A single tyrosine, the only one in this BetR domain protein from Negativicutes, stood on a helix at the binding site, beside a cluster of oily side chains. The binder facing it was an antibody Fv with a heavy chain (HC) and a light chain (LC).

Target: MFNKHKFKASIIAAGMNMEDVANFLGLNTSTLYRKINGSSDFTRIEIKKIQDLLNLDMCKIGEIFFT

Starting design: VH: EVQLVESGGGLVQPGGSLRLSCAASGFTLSKYWMNWVRQAPGKGLEWVGEINRNTPPGTTHYAESVKGRFTISRDDSKNSLYLQMNSLKTEDTAVYYCARSGYVETDGGYHRAGFDPWGQGTTVTVSS VL: DIVMTQTPLSLSVTPGQPASISCKSSQSLYDEFLGYHLNWVLQKPGQSPQRLIYEGSNRASGVPDRFSGSGSGTDFTLKISRVEAEDVGVYYCMQTRSRRTFGQGTKLEIK

Backbone model:
């Protein structure tokens, strides 16, 4: 269900570095990369934080996390 | 047609304050991270700080040399970026540029693309 | 902060000859998800800075093929295969891995 490529595109469009994303989510970078690579899932709270950080509308959230 | 135009530079005494403006045209400023970069006379470029594009009203980060003295803000209704400079020092004398954190879209996807555009700059002179 | 060190700081080149500028970072600029956080910026005399190379090796729109960027980890190089009069100016590397930091700049002049 997680679309890694659309997630990467959204981070790049927002001008973010991975350390900033991890810090905002309250994760270390290794945990963030495990979620990106599918070894664990993003929680609902983390998805909401990502929405706020990247200023994503609900359509984009659906494309990244729920397809 | 994408442009940034800085204004508000001038002569100020040490300890004084000055507010710089950066007007954006051809794009929506609130959709991008924005930066201030300065260049002292005869010196290289120095990053001053940044403001993000998200809500709440723009998380900011600053270089250590200006932290606590400078404040970056934006007014989305005027499509403008601001730099409030307080407790100015002679070492703050520089040309100040605003710059947009850019990206490019290619067949291979999105790529971080440094700063584009840059403004023309506005000169701040701090002298007694 | 990530420190960026450029060498040389000044370069004088005969037209048509190659030029090479080195940029070294105090930390790796490679991210396995986002790629390289290294950019090259040119400031021509009397002008604002302008984008030249992004993500280590990609030329910005309108930048001639004689400019190339390469490197990995902490060591990066900008090369100009045949210097032309219009290439004069100051070249900066800029890292975007952790906030932003510029190198000291390399002034390119024509002999």
């Amino acid at each position: 269900m997680f679309n890694k490529h659309k997630f990467k595109a959204s981070i790049i469009a927002a001008g973010m570095n991975m350390e900033d994303v991890a810090n905002f989510l309250g994760l270390n970078t290794s945990t963030l990369y495990r979620k990106i690579n599918g070894s664990s899932d993003f929680t609902r709270i983390e998805i909401k934080k990502i929405q706020d950080l990247l200023n994503l509308d609900m359509c984009k959230i659906g494309e990244i996390f729920f397809t | 047609e994408v442009q940034l135009v800085e204004s508000g530079g001038g002569l100020v005494q040490p300890g004084g304050s000055l507010r710089l403006s950066c007007a954006a045209s051809g794009f929506t400023l609130s959709k991008y991270w924005m930066n201030w970069v300065r260049q002292a006379p005869g010196k290289g470029l120095e990053w001053v700080g940044e403001i993000n594009r998200n809500t709440p009203p723009g998380t900011t980060h600053y270089a250590e040399s200006v932290k606590g003295r400078f404040t970056i803000s934006r007014d989305d209704s005027k499509n403008s970026l601001y730099l409030q400079m307080n407790s100015l020092k002679t070492e703050d004398t520089a040309v100040y540029y605003c710059a947009r954190s850019g990206y490019v879209e290619t067949d291979g996807g999105y790529h971080r693309a440094g700063f584009d555009p840059w403004g023309q700059g506005t000169t701040v002179t701090v002298s007694s | 902060d990530i420190v960026m060190t450029q060498t040389p700081l000044s370069l004088s080149v005969t037209p048509g000859q190659p030029a090479s500028i080195s940029c070294k970072s105090s930390q790796s600029l490679y991210d396995e998800f986002l790629g390289y956080h290294l950019n090259w910026v040119l400031q021509k005399p009397g002008q604002s800075p302008q984008r030249l190379i992004y993500e280590g090796s990609n030329r910005a729109s309108g930048v001639p093929d004689r400019f190339s960027g390469s490197g990995s980890g902490t060591d990066f190089t900008l090369k100009i295969s045949r210097v032309e009069a219009e290439d004069v100016g100051v070249y900066y590397c800029m890292q975007t891995r952790s906030r932003r930091t510029f190198g000291q700049g390399t002034k390119l002049e024509i002999k």

All structures and binding effects here were computed rather than measured, and may be mistaken. Numbering is sequential along each chain, and residues without HC or LC belong to the target.

At the start, that tyrosine, Tyr33, hydrogen-bonded to LC Asp31 and lay against LC Phe33, while the HC loops gathered around the helix carrying Ala9, Ile12, Ala13 and Ala14. Each trial altered the parent, the best design so far, and was compared with it.

## Trial 1: HC 107

HC Asp107Gly left predicted binding about the same and was not kept. Neither residue made lasting contact with the target, and a new hydrogen bond from LC Ser98 to Glu19 brought no evident benefit.

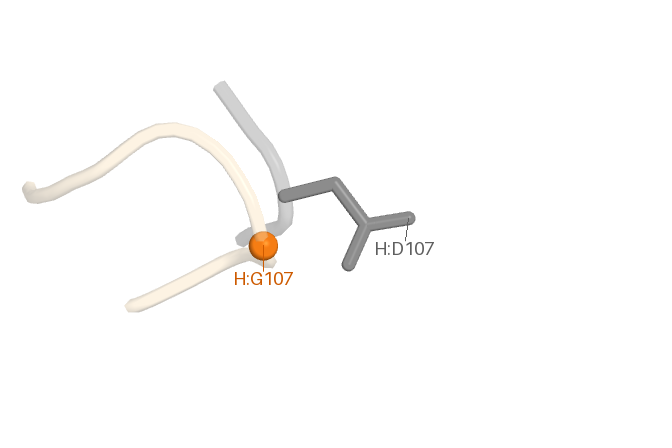
HC Asp107Gly, with the old side chain gray and the new orange; target residues, blue in close-ups, were too distant to draw. Dashes in these pictures mark polar contacts in a single prediction; some don't hold up in repeat predictions, and the text doesn't count them.

## Trial 2: LC 34 and 98

LC Leu34Phe with LC Ser98Asn made a poorer predicted binder. The leucine had nestled among Ile11, Ile12, Asn17 and Met18, while the serine grazed Asn17. A rigid ring may have fitted less well, but the variant could not be placed reliably.

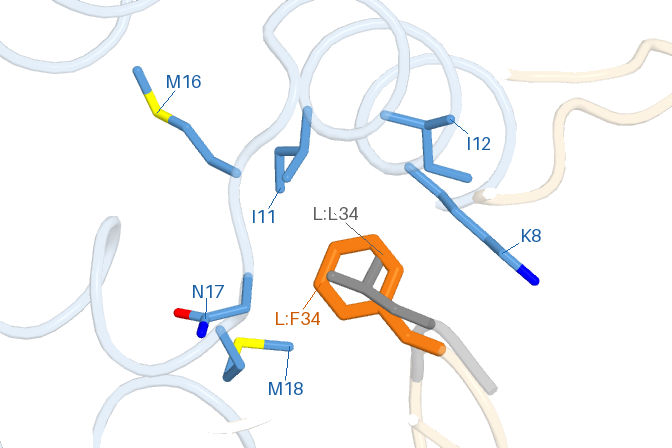
LC Leu34Phe beside Ile11, Ile12, Asn17 and Met18.

## Trial 3: LC 34, 97 and 99

LC Leu34Phe, LC Arg97Tyr and LC Arg99Gly brought a large predicted loss. LC Arg97 had bonded to Asn17 through its backbone, and LC Arg99 had formed a salt bridge with Asp20, which glycine cannot do. No trustworthy complex emerged to show which change mattered.

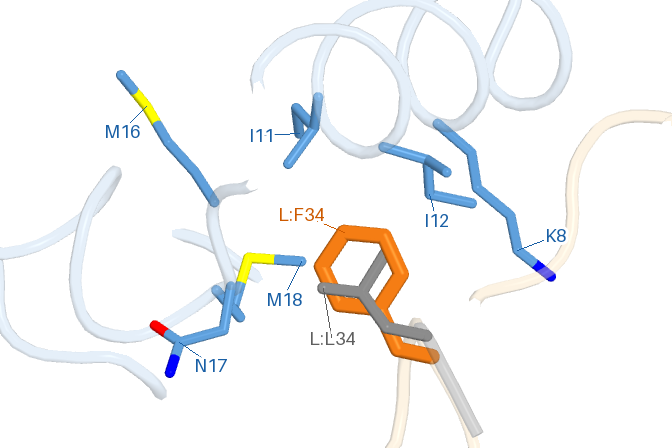
LC Leu34Phe with Lys8, Ile11 and Met18 nearby.

## Trial 4: LC 32 and 33

Combining LC Glu32Trp and LC Phe33Glu gave a much poorer predicted binder. The original glutamate had rested on Tyr33, and the phenylalanine against Phe7, Lys8, Met18, Tyr33 and Ile36. The new arrangement was uncertain, but a charge in that greasy pocket was probably costly.

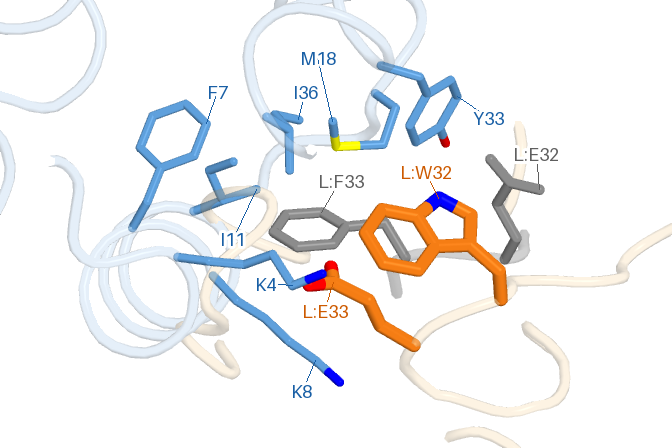
LC Glu32Trp and LC Phe33Glu laid onto the parent's pose, near Phe7, Met18 and Tyr33.

## Trial 5: HC 54 and 110, LC 37

HC Asn54Gly, HC Tyr110Thr and LC His37Tyr produced a predicted gain, and all were carried forward. The new tyrosine leaned on Asn17, which histidine had only brushed. Threonine kept Ala9 and Ile12 but released Ala13, glycine gave up a hydrogen bond to the Leu53 backbone, and HC Trp33 lost touch with Met16. Better packing at Asn17 may have outweighed these losses, though no replacement was tested alone.

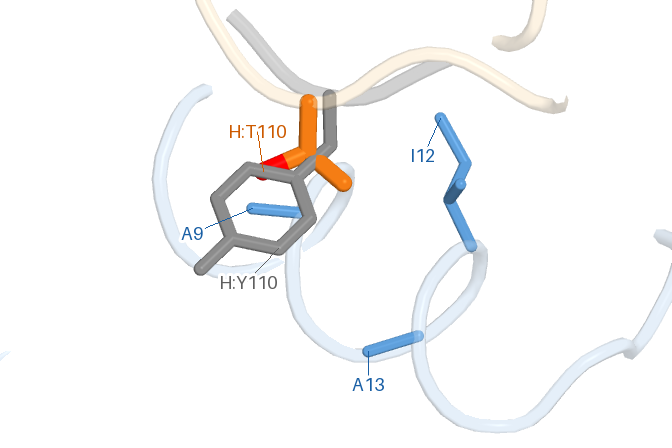
HC Tyr110Thr beside Ala9, Ile12 and Ala13.

## Trial 6: HC 33, LC 31

HC Trp33Gln plus LC Asp31Ile led to a large predicted loss. The tryptophan had covered Gly15 and hydrogen-bonded to the Ala14 backbone, while the aspartate bonded to Tyr33. Glutamine lacks the broad ring and isoleucine the polar tip, which may explain why no convincing complex formed.

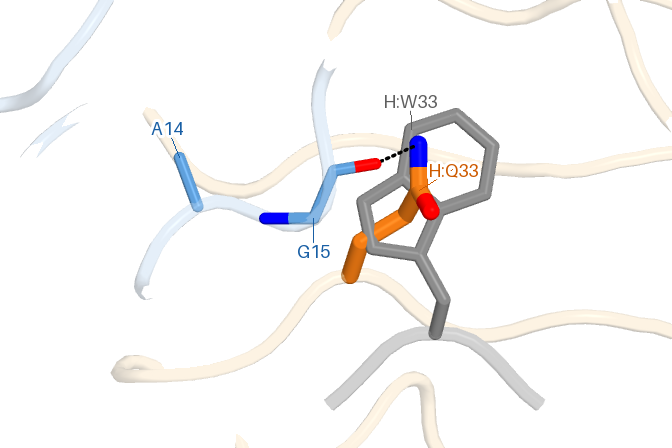
HC Trp33Gln next to Ala14 and Gly15.

## Trial 7: HC 53 and 109, LC 56

With HC Arg53Ser, HC Gly109Lys and LC Gly56Ala, the design was a poorer predicted binder. Arginine had lain on Ala14 and bonded to the backbones of Ala13 and Leu54, whereas serine scarcely reached Ala14. Neither of the other new residues engaged the target, so lost reach was a plausible cause.

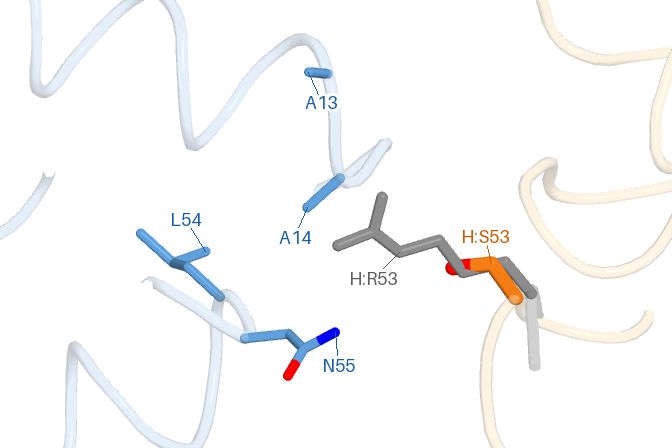
HC Arg53Ser near Ala13, Ala14 and Leu54.

## Trial 8: LC 33, 34 and 37

LC Phe33Trp, LC Leu34Phe and LC Tyr37Val made a far poorer predicted binder. Larger rings may have crowded Met18, which both old side chains touched, and valine was probably too short for Asn17. The modelled complex was too doubtful to check either idea.

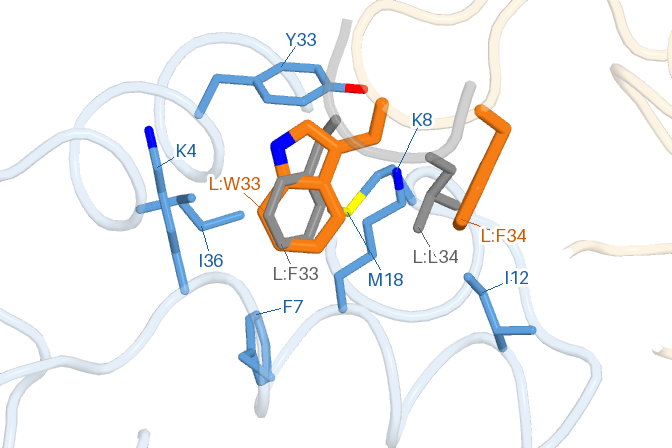
LC Phe33Trp and LC Leu34Phe among Phe7, Met18 and Tyr33.

## Trial 9: HC 103, 109 and 110

For HC Tyr103Asn, HC Gly109Asp and HC Thr110Asn, the predicted loss was large. Tyrosine had covered Ala13, threonine had met Ala9 and Ile12, and glycine had skimmed His5. Polar amides likely suited this nonpolar helix face badly, although their placement was unresolved.

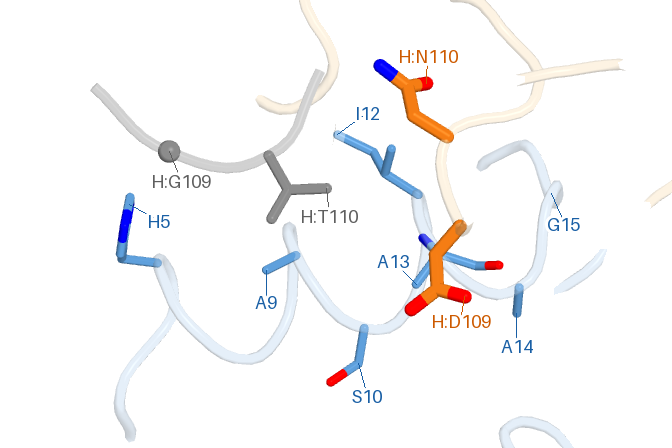
HC Thr110Asn and HC Gly109Asp laid onto the parent's pose, near His5, Ala9 and Ile12.

## Trial 10: HC 108, LC 34

HC Gly108Thr with LC Leu34Phe was a much poorer predicted binder. Threonine lost glycine's faint touch on His5, yet phenylalanine kept leucine's partners and added Lys8 and Ile12, and HC Arg112 reached Asn17. The contacts did not explain the result: touching more was no guarantee of a better fit.

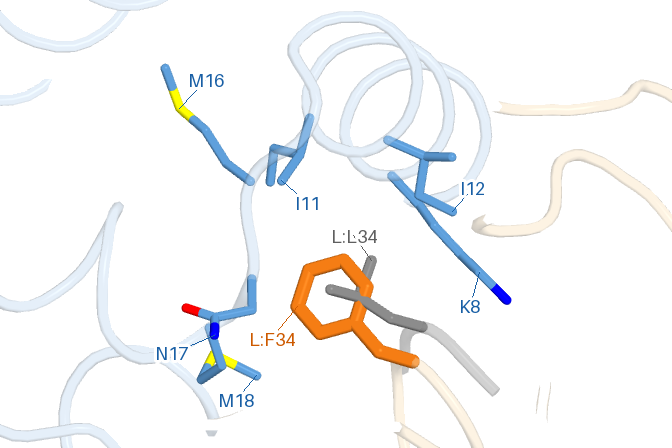
LC Leu34Phe amid Lys8, Ile11, Ile12 and Met18.

## Trial 11: HC 109, LC 97

HC Gly109Leu and LC Arg97Gln caused a steep predicted loss. The glycine had sat lightly against His5, and the arginine's bond to Asn17 used backbone atoms that glutamine also has. Without a dependable structure, the cause stayed unclear.

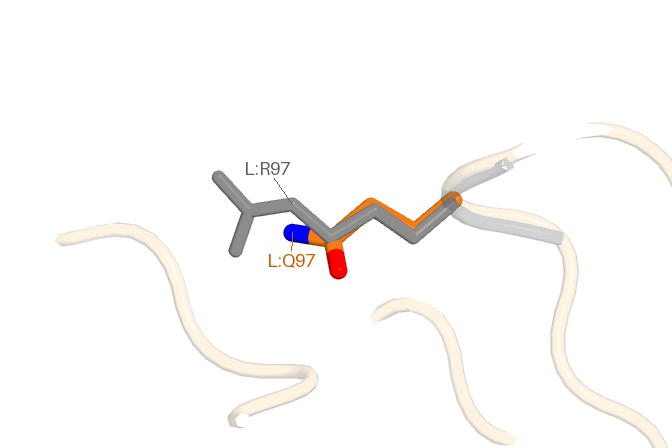
LC Arg97Gln laid onto the parent's pose, with no target residue close enough to draw.

## Trial 12: HC 55 and 109

HC Thr55Leu and HC Gly109Glu yielded a better predicted binder, which became the parent. Leucine just reached Phe24 and Leu53, where threonine had made no steady contact, and glutamate brushed His5 as glycine had. Extra nonpolar contact or a polar partner for the histidine might have helped, but such light touches were thin evidence.

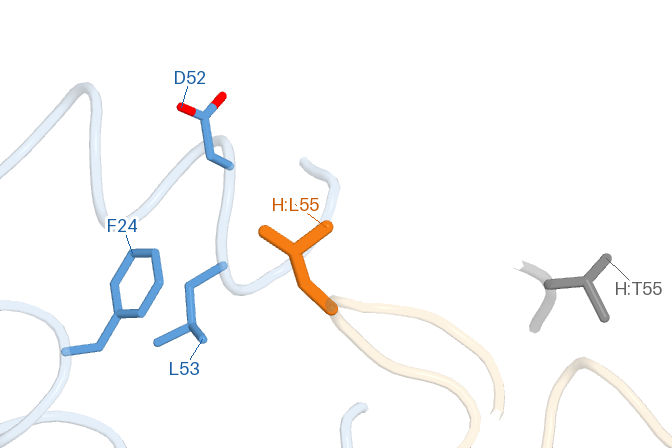
HC Thr55Leu near Phe24, Asp52 and Leu53, with the old binder laid onto the new pose.

## Trial 13: LC 33 and 34

LC Phe33Val and LC Leu34Val together meant a large predicted loss. The old pair had spanned the patch from Phe7 and Ile36 to Ile11 and Ile12. Short valines probably could not fill it, and the variant found no clear seat.

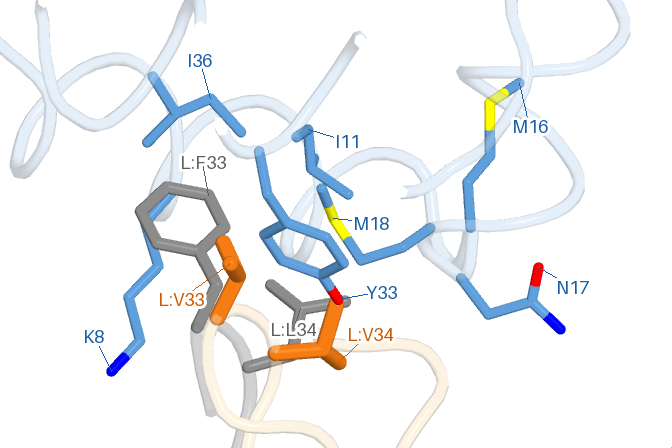
LC Phe33Val and LC Leu34Val laid onto the parent's pose, near Ile11, Met18 and Ile36.

## Trial 14: HC 110, LC 33

HC Thr110Ser and LC Phe33Tyr gave a far poorer predicted binder. Serine removed a methyl group beside Ala9 and Ile12, while tyrosine added a hydroxyl to the ring that had sat against Phe7 and Ile36. Either could have upset nonpolar packing, though the resulting geometry was uncertain.

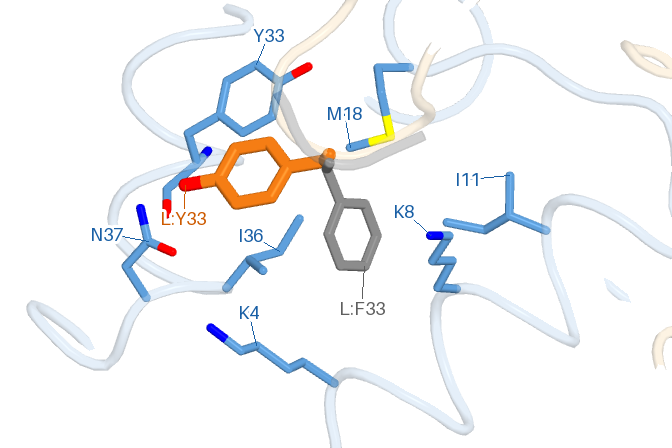
LC Phe33Tyr laid onto the parent's pose, near Met18, Tyr33 and Ile36.

## Trial 15: HC 110 and 112

Pairing HC Thr110Ile with HC Arg112Glu ended in a large predicted loss. Both old residues had pressed on Ile12. Added bulk or the reversed charge may have been responsible, but no reliable model distinguished them.

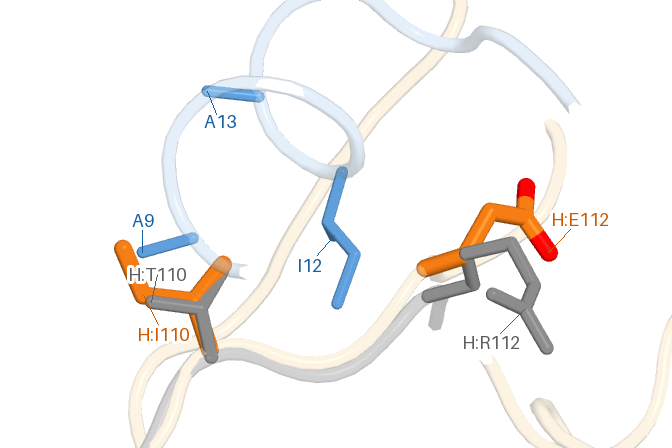
HC Thr110Ile and HC Arg112Glu beside Ala9, Ile12 and Ala13.

## Trial 16: HC 53

On its own, HC Arg53Asn made a poorer predicted binder. Arginine had rested against Ala14, while asparagine merely grazed Ala13 and Ala14. Like the earlier serine, it was probably too short.

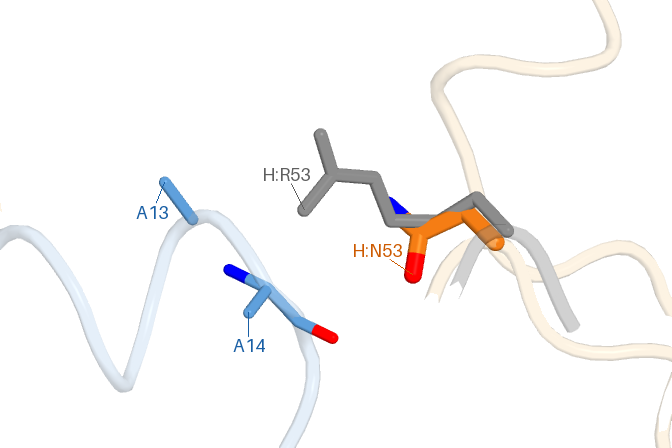
HC Arg53Asn next to Ala13 and Ala14.

## Trial 17: HC 110, LC 34 and 37

HC Thr110Tyr, LC Leu34Phe and LC Tyr37Gly resulted in a large predicted loss. Both new rings kept their predecessors' partners, but glycine let go of Asn17. Hydrogen bonds from HC Trp33 to Ala14 and LC Arg97 to Asn17 vanished, and HC Glu50 came near the like-charged Asp20. These costs apparently outweighed renewed contacts of HC Trp33 with Met16 and HC Arg53 with Leu54.

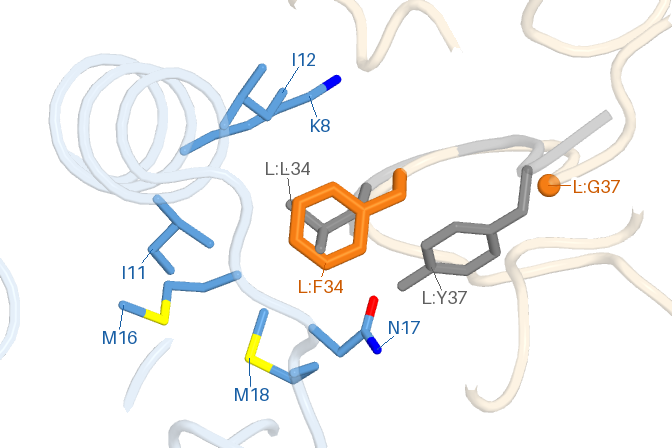
LC Leu34Phe and LC Tyr37Gly near Ile12, Asn17 and Met18.

## Trial 18: HC 101

HC Ser101Leu delivered a predicted gain and was kept. Neither side chain steadily touched the target. Elsewhere, HC Arg53 regained its hydrogen bond to the Leu54 backbone, and LC Leu34 slipped off Ile12. The effect was presumably indirect, perhaps through steadier loops.

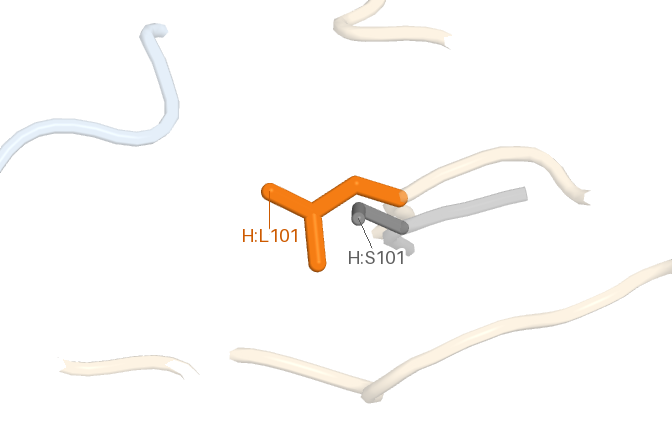
HC Ser101Leu, with no target residue near enough to show.

## What the predictions favored

The best design combined HC Asn54Gly, HC Thr55Leu, HC Ser101Leu, HC Gly109Glu, HC Tyr110Thr and LC His37Tyr. It was a far better predicted binder than the start, with a confidently modelled interface.

Final design: VH: EVQLVESGGGLVQPGGSLRLSCAASGFTLSKYWMNWVRQAPGKGLEWVGEINRGLPPGTTHYAESVKGRFTISRDDSKNSLYLQMNSLKTEDTAVYYCARLGYVETDGETHRAGFDPWGQGTTVTVSS VL: DIVMTQTPLSLSVTPGQPASISCKSSQSLYDEFLGYYLNWVLQKPGQSPQRLIYEGSNRASGVPDRFSGSGSGTDFTLKISRVEAEDVGVYYCMQTRSRRTFGQGTKLEIK

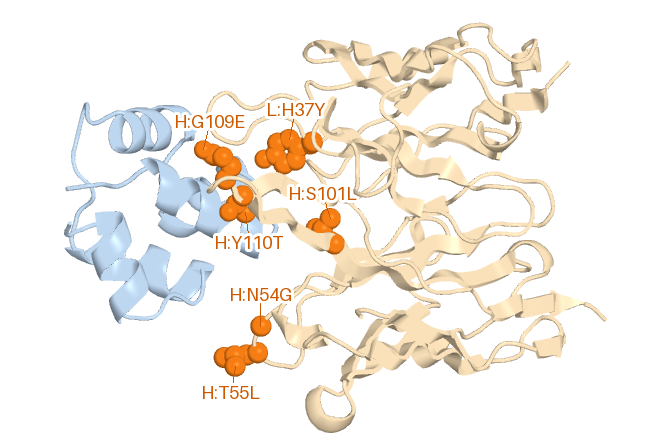
The final complex, with the target pale blue, the binder pale orange and side chains changed from the start as orange spheres.

The predictions favored snug nonpolar packing around Met18: phenylalanine at LC 33 against Phe7 and Ile36, and leucine at LC 34 against Ile11. Along the alanine-rich helix, they favored aromatic HC Trp33 and HC Tyr103, compact HC Thr110, and the long side chains of HC Arg53 and HC Arg112, with leucine at HC 101 behind the contact surface.

Polar partners completed the final interface. LC Asp31 bonded to Tyr33, HC Glu109 and the HC Gly108 backbone held His5, LC Tyr37 and the LC Arg97 backbone met Asn17, and that arginine paired with Glu19.

The predictions argued against shortening HC Arg53. With less certainty, since these replacements came in groups, they also disfavored resizing LC 33 or 34, shrinking LC 37, and putting more polar groups against the oily pocket or helix face.